The target is a DUF2188 domain-containing protein from Stenotrophomonas.

Target sequence: MVITVKCSAAHWSVLDPATAVAEPFSSGAAAFDAALRRASDHHRRTGQDSTVRVETLGNTVDAVHFSH

Starting nanobody, numbered sequentially along the chain: EVQLLESGGGEVQPGGSLRLSCAASGFTFGSVFDSWYRQAPGKQREWVSVISPSGMTYYAESVKGRFTISRDNAKNTLYLQMSSLRAEDTAVYYCAKLNEEKFLASAYWGQGTLVTVKP

Predicted structure:
Amino acid sequence: MVITVKCSAAHWSVLDPATAVAEPFSSGAAAFDAALRRASDHHRRTGQDSTVRVETLGNTVDAVHFSH
Amino acid sequence: EVQLLESGGGEVQPGGSLRLSCAASGFTFGSVFDSWYRQAPGKQREWVSVISPSGMTYYAESVKGRFTISRDNAKNTLYLQMSSLRAEDTAVYYCAKLNEEKFLASAYWGQGTLVTVKP
């Protein structure tokens, strides 16, 4: 599971592949906290690896990797 | 022009402790996340720990219960307290920061500090 935090032109969103709908956020802090909770909950619930990926202009970072 | 400078690495015996520091300069508050990674010789860099803007902390399973991440915003410094160190913890440790400025978010990496746990 890869949950993606996106930033484009100061607009933040979280894309959860389970919902296929980007959820907007007013700040990077709020977006990252929400993505962390989703990835942590998925890993705890399923035992599957979960990643928080952050995409900005010119950067992609896998910021967190929950594993077995 | 953000700079991250890690320090506190060194040689330690198994079971020992070290405290790593990452001093940030040239940036303003408004961070998105602060984290530690490590890279052992011949291996890919791996995530170790993250602290969120609200102060939530998460750890890689291999270090959970032994490492503690913390942040002092007044000193603009990120810490990693390592205890019960093992030979497999030997690596170069890097801090990383995603910083939000007006219209951009940028990732920054330090130069690394070496931690050697003698067998």

None of these binders has been made or tested, and all structures and binding effects are predictions.

## Variant 1: S52Q, L98K

S52Q with L98K produces far looser predicted binding than the parent sequence. Binder Ser52 in CDR2 originally hydrogen-bonds to target Asp33, and binder Leu98 in CDR3 rests against target Val54. The variant cannot be placed reliably. A charge in that hydrophobic contact may be costly, but neither substitution is isolated.

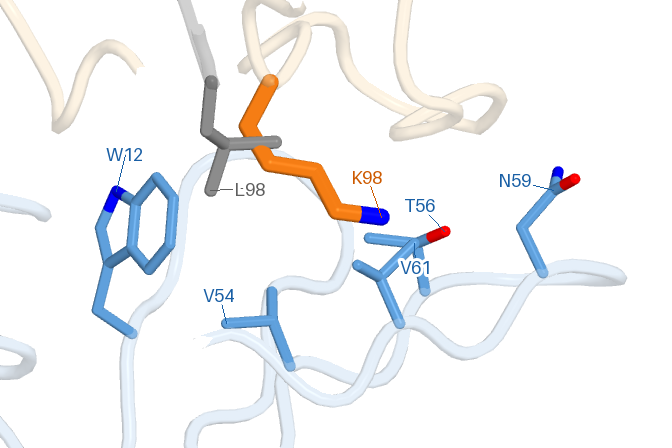
L98K, with the old side chain in gray, the new one in orange, and target Trp12, Val54, Thr56, Asn59 and Val61 in blue. In every panel, a dashed line is a polar contact in that particular model; the text follows the consensus of the predictions, so the two can differ.

## Variant 2: S106Y

For S106Y, we'd expect binding on par with the parent sequence, which is retained. At this CDR3 position, serine and tyrosine both only graze target Asn59, so the ring appears to add little.

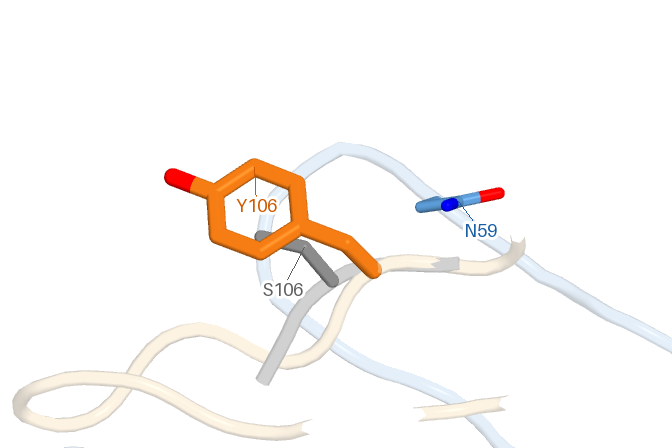
S106Y beside target Asn59.

## Variant 3: P53Y, A107H

Predicted affinity after P53Y and A107H is essentially unchanged, and neither is kept. Binder Tyr53 contacts target Ala29 as proline does. In CDR3, His107 lies against target Val61 and Ala63, where alanine only brushes Val61, but the added contact brings no evident net benefit.

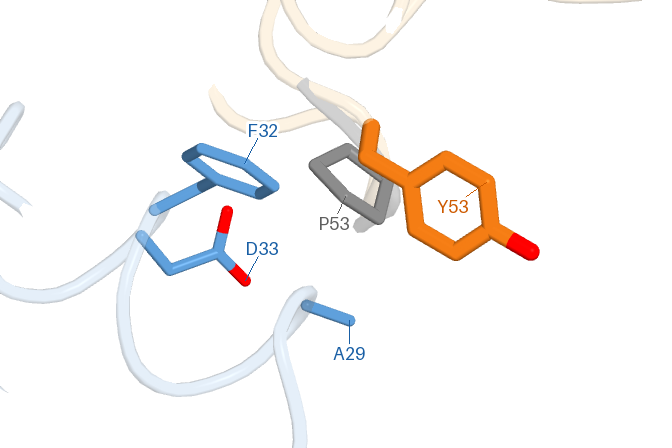
P53Y near target Ala29, Phe32 and Asp33.

## Variant 4: S54D, A107R

S54D with A107R gives much looser modelled binding than the parent sequence. Binder Ser54 originally hydrogen-bonds to target Asp33, and binder Ala107 sits near target Val61. No dependable pose emerges for the variant. Repulsion between the aspartates is plausible, as is a poor fit of arginine beside valine.

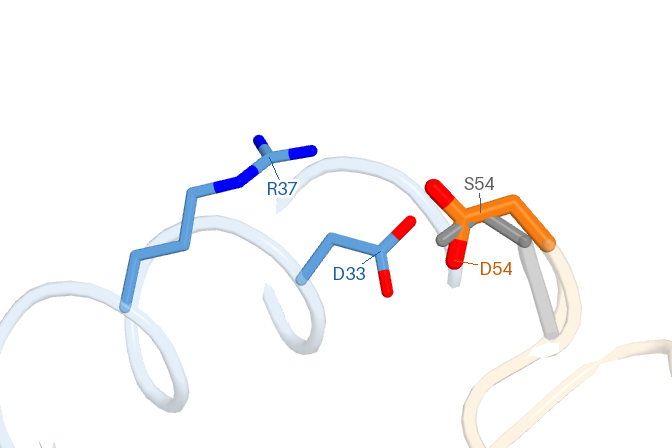
S54D laid onto the parent pose, with target Asp33 and Arg37.

## Variant 5: S52N, E100I, A105L

With S52N, E100I and A105L, we'd expect binding comparable to the parent sequence, which stays. Binder Asn52 preserves the hydrogen bond to target Asp33. In CDR3, Ile100 trades glutamate's hydrogen bonds to target Trp12 and Gly28 for packing against Trp12, Gly28 and Phe32. Binder Leu105 meets target Val54 and Val61, giving up alanine's contacts with Trp12 and Thr56, including a backbone hydrogen bond. The pose shifts, and new packing may offset the lost bonds.

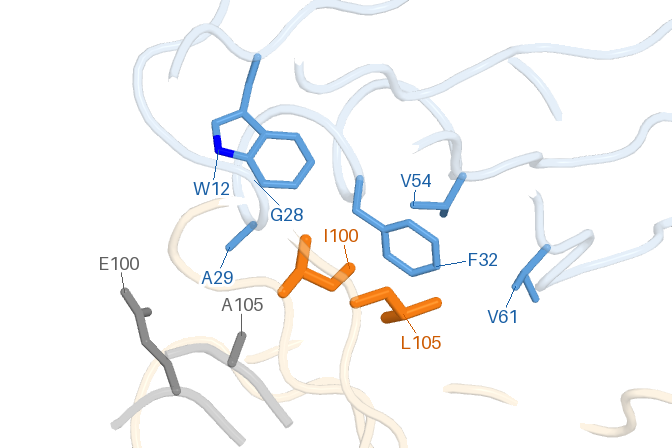
E100I and A105L, with the old binder laid onto the new pose, near target Trp12, Gly28, Phe32, Val54 and Val61.

## Variant 6: S52R, P53L

Computed affinity after S52R and P53L is about the same, so the parent sequence stands. Binder Arg52 replaces serine's hydrogen bond to target Asp33 with a salt bridge and reaches target Leu36. However, binder Ser54 loses its bond to Asp33, and binder Leu53 only skims target Ala29. These changes may cancel.

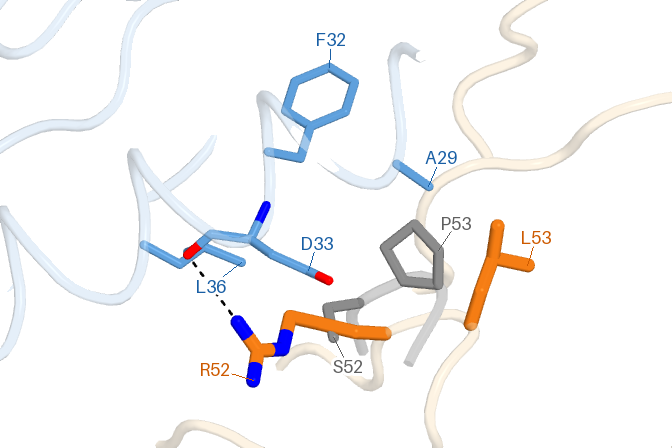
S52R and P53L with target Ala29, Phe32, Asp33 and Leu36.

## Variant 7: Y58E

Y58E produces tighter predicted binding than the parent sequence. In CDR2, Glu58 keeps tyrosine's contacts with target Leu36 and Phe66 and adds a hydrogen bond to Ser40 on the target helix. Its methylene groups probably supply enough packing while the carboxylate accepts the bond. Binder Val50 and Met56 also gain contact with Leu36. Y58E is carried forward.

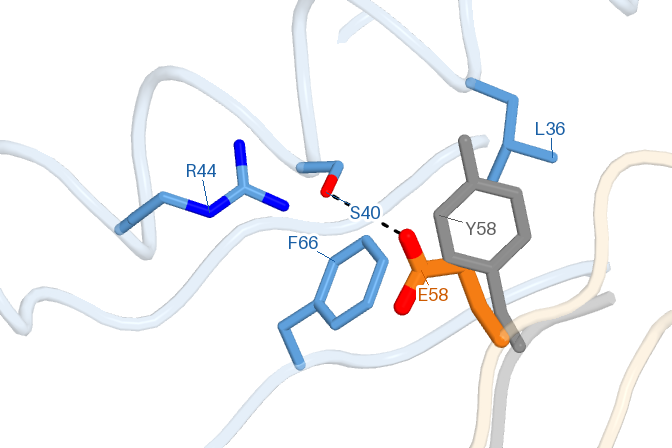
Y58E among target Leu36, Ser40, Arg44 and Phe66.

## Variant 8: V50W, P53G, A105K

For V50W, P53G and A105K, we'd expect far weaker binding than the parent sequence. In the parent, binder Val50 nestles among target Phe32, Leu36 and Val64, while binder Pro53 meets target Ala29 and binder Ala105 meets target Trp12 and Thr56. Tryptophan may overfill the valine's space, but with three substitutions and no reliable pose, the cause is uncertain.

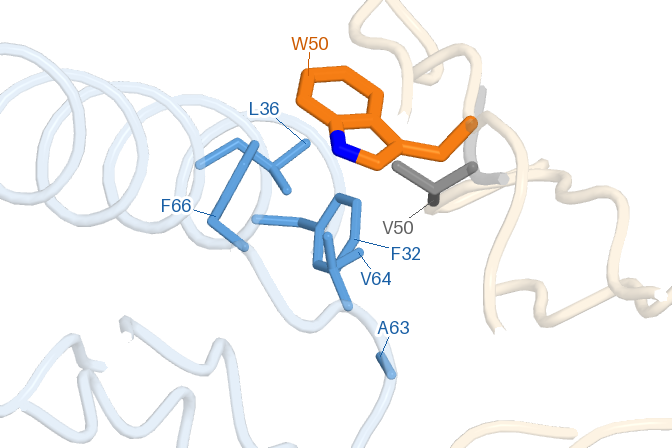
V50W with target Phe32, Leu36, Ala63, Val64 and Phe66.

## Variant 9: F33R

Predicted affinity after F33R is sharply reduced. Binder Phe33 in CDR1 spans the target's helical Phe32 and its strand residues Val54 and Ala63. Arginine retains only Phe32, and binder Ala105 loses its backbone bond to target Thr56. This hydrophobic patch probably accommodates a charge poorly.

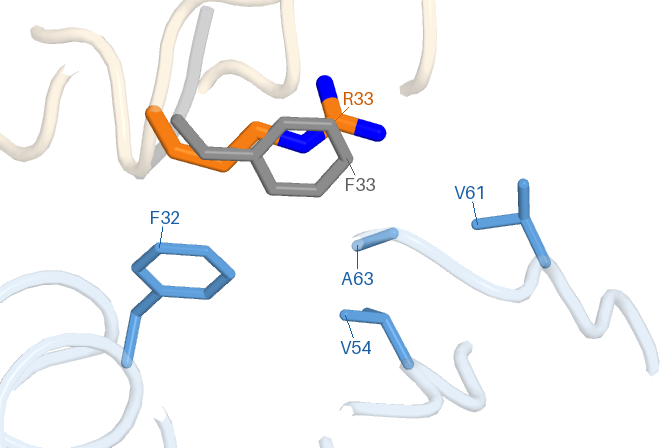
F33R facing target Phe32, Val54, Val61 and Ala63.

## Variant 10: V32I, F33W, S54A

Together, V32I, F33W and S54A give much looser computed binding than the parent sequence. Binder Ile32 loses valine's contact with target Trp12, and binder Trp33 loses target Val54. Binder Ala54, lacking the hydroxyl, bonds to target Asp33 through its backbone. Hydrogen bonds to target Ala63 and Thr56 disappear elsewhere, suggesting that the larger CDR1 residues disturb the fit, though S54A may contribute.

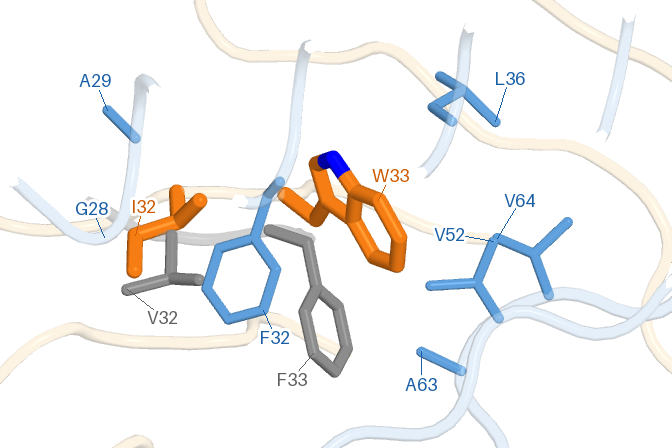
F33W and V32I near target Gly28, Phe32, Leu36 and Ala63.

## Variant 11: P53G, M56I

For P53G with M56I, we'd expect stronger binding than the parent sequence, and both are kept. Binder Gly53 gives up proline's contact with target Ala29. Binder Ile56 lies against target Asp33, whereas methionine touches Leu36 and Arg37. Framework hydrogen bonds to the target backbone are also lost, so the contacts do not explain the gain. CDR2 may simply adopt a less strained shape.

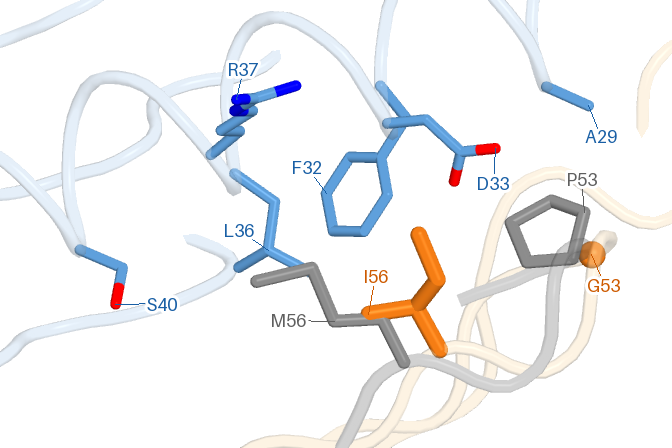
M56I and P53G with target Ala29, Asp33, Leu36 and Arg37.

## Variant 12: A105N, S106Y, A107V

Modelled affinity after A105N, S106Y and A107V is improved, and all three join the parent sequence. Binder Asn105 exchanges alanine's contact with target Trp12 for Cys7, and its backbone bonds to target Thr56 and Gly58. Binder Tyr106 leans on target Gly58 and Asn59, where serine has no steady partner. Binder Val107 turns alanine's contact with Asn59 into a backbone hydrogen bond and covers target Val61.

The trio seems to seat the CDR3 backbone along this target loop. No single substitution can be credited, and S106Y alone is neutral in the starting sequence.

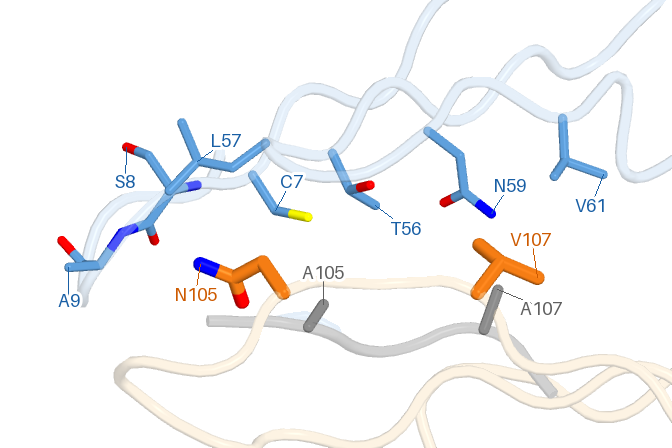
A105N and A107V with target Cys7, Thr56, Asn59 and Val61.

## Variant 13: V32G, Y106K, V107Y

V32G, Y106K and V107Y produce far looser predicted binding than the parent sequence. Binder Gly32 largely abandons valine's contacts with target Trp12, Gly28 and Phe32. Binder Lys106 leaves the target loop, and binder Tyr107 reaches target Ala63 but loses the bond to Asn59. The pose shifts, perhaps because CDR1 and CDR3 lose anchors together.

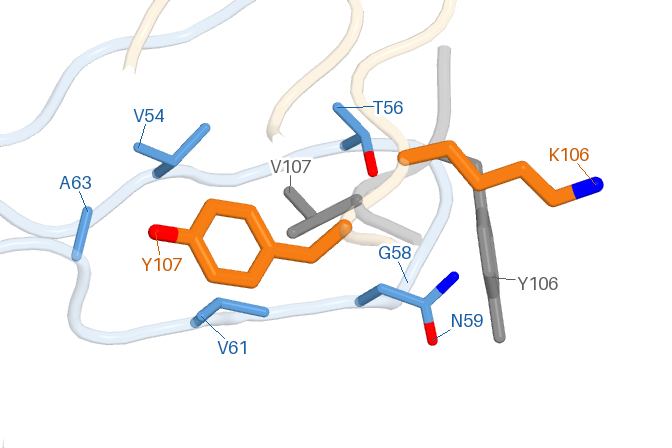
V107Y and Y106K near target Gly58, Asn59, Val61 and Ala63.

## Variant 14: V50F, N105I

With V50F and N105I, we'd expect much weaker binding than the parent sequence. The complex is too uncertain to assign new contacts. Phenylalanine may crowd binder Val50's site among target Phe32, Leu36 and Val64, while branched isoleucine may disrupt binder Asn105's backbone bonds to target Thr56 and Gly58.

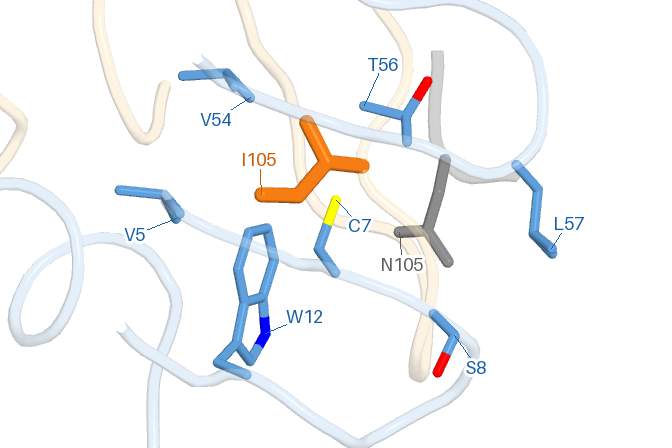
N105I laid onto the parent pose, near target Cys7, Trp12, Val54 and Thr56.

## Variant 15: N99P, Y106G, V107F

Computed affinity after N99P, Y106G and V107F is greatly reduced. Binder Pro99 loses asparagine's marginal contact with target Trp12, and binder Gly106 only grazes the loop that tyrosine covers. Binder Phe107 keeps target Val61 but not the bond to Asn59. Binder Asn105 also loses target Cys7 and its bond to Thr56, suggesting a broader change in CDR3 shape.

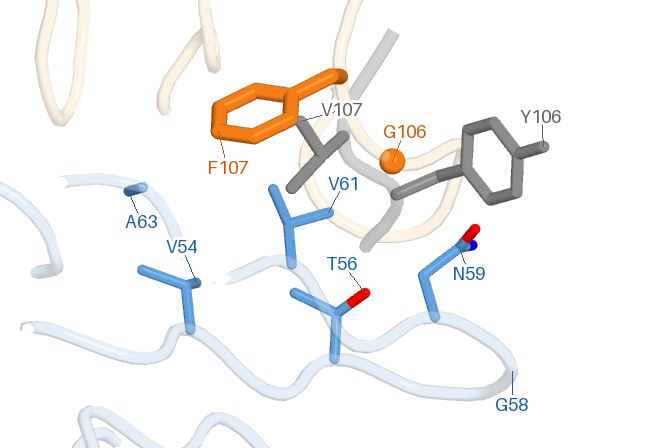
V107F and Y106G with target Thr56, Gly58, Asn59 and Val61.

## Variant 16: N105W

N105W gives far looser modelled binding than the parent sequence. Tryptophan still touches target Cys7, but the backbone bonds to target Thr56 and Gly58 vanish, as does binder Glu100's bond to target Gly28. The bulky ring probably pushes CDR3 out of alignment.

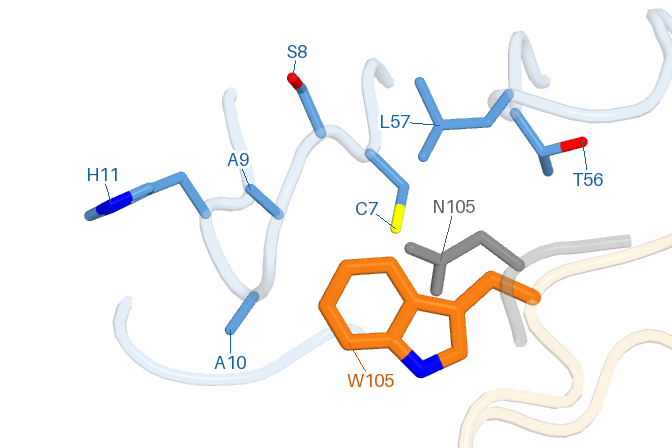
N105W near target Cys7, Ser8, Ala10 and Thr56.

## Variant 17: F33K, I56R, E58N

For F33K, I56R and E58N, we'd expect much weaker binding than the parent sequence. Binder Lys33, Arg56 and Asn58 lose their predecessors' contacts with target Val54, Asp33 and Leu36, respectively. The resemblance to F33R suggests a penalty for charge in the hydrophobic patch, although the CDR2 substitutions may also matter.

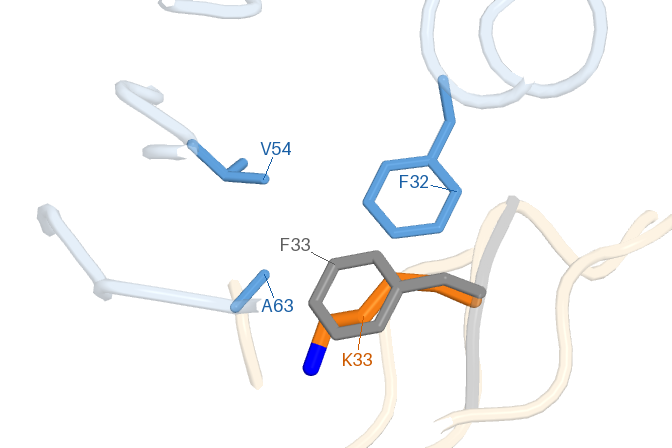
F33K facing target Phe32, Val54 and Ala63.

## Variant 18: V107L

Predicted affinity after V107L falls steeply. Leucine keeps valine's contact with target Val61 but loses the backbone bond to target Asn59, and binder Asn105 loses its bond to target Gly58. Hydrophobicity alone seems insufficient here, since the longer side chain may displace the backbone.

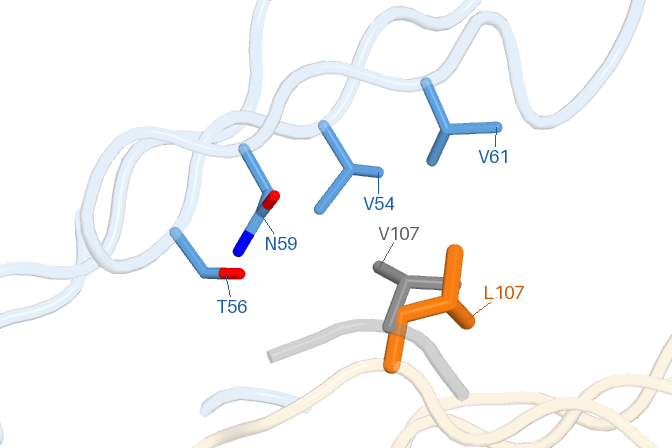
V107L with target Val54, Thr56, Asn59 and Val61.

## Final design

The best design is variant 12, carrying P53G, M56I, Y58E, A105N, S106Y and A107V. It is predicted to bind far better than the starting nanobody, and its interface is modelled with confidence.

Final sequence: EVQLLESGGGEVQPGGSLRLSCAASGFTFGSVFDSWYRQAPGKQREWVSVISGSGITEYAESVKGRFTISRDNAKNTLYLQMSSLRAEDTAVYYCAKLNEEKFLNYVYWGQGTLVTVKP

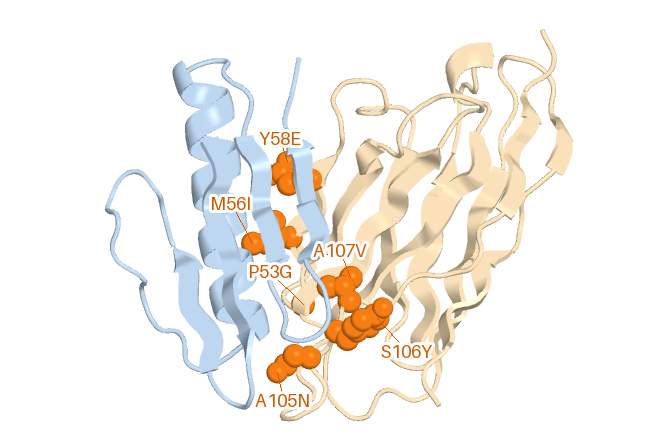
The final complex, with the target in pale blue, the binder in pale orange and side chains that differ from the start as orange spheres.

## What the target wants

The predictions favor a closely fitted hydrophobic center, with binder Val32, Phe33, Val50 and Leu98 covering target Trp12, Phe32, Leu36, Val54 and Val64. Beside it, framework Tyr37 and Trp47 hydrogen-bond to the backbone of target Ala63.

Along the target helix, they favor hydrogen-bond donors facing Asp33, supplied by binder Ser52 and Ser54, together with the Gly53 and Ile56 pair. Glutamate is preferred to tyrosine at binder position 58, though its bond to target Ser40 does not persist in the final model. In CDR3, Asn105, Tyr106 and Val107 are favored together, apparently because they allow backbone bonding to the target loop from Thr56 to Asn59.

The predictions argue against positive charge at binder position 33, tryptophan at 105 and, once CDR3 is seated this way, side chains larger than valine at 107. Aromatics at 50, aspartate at 54 and lysine at 98 also look risky, although each appears only alongside other substitutions.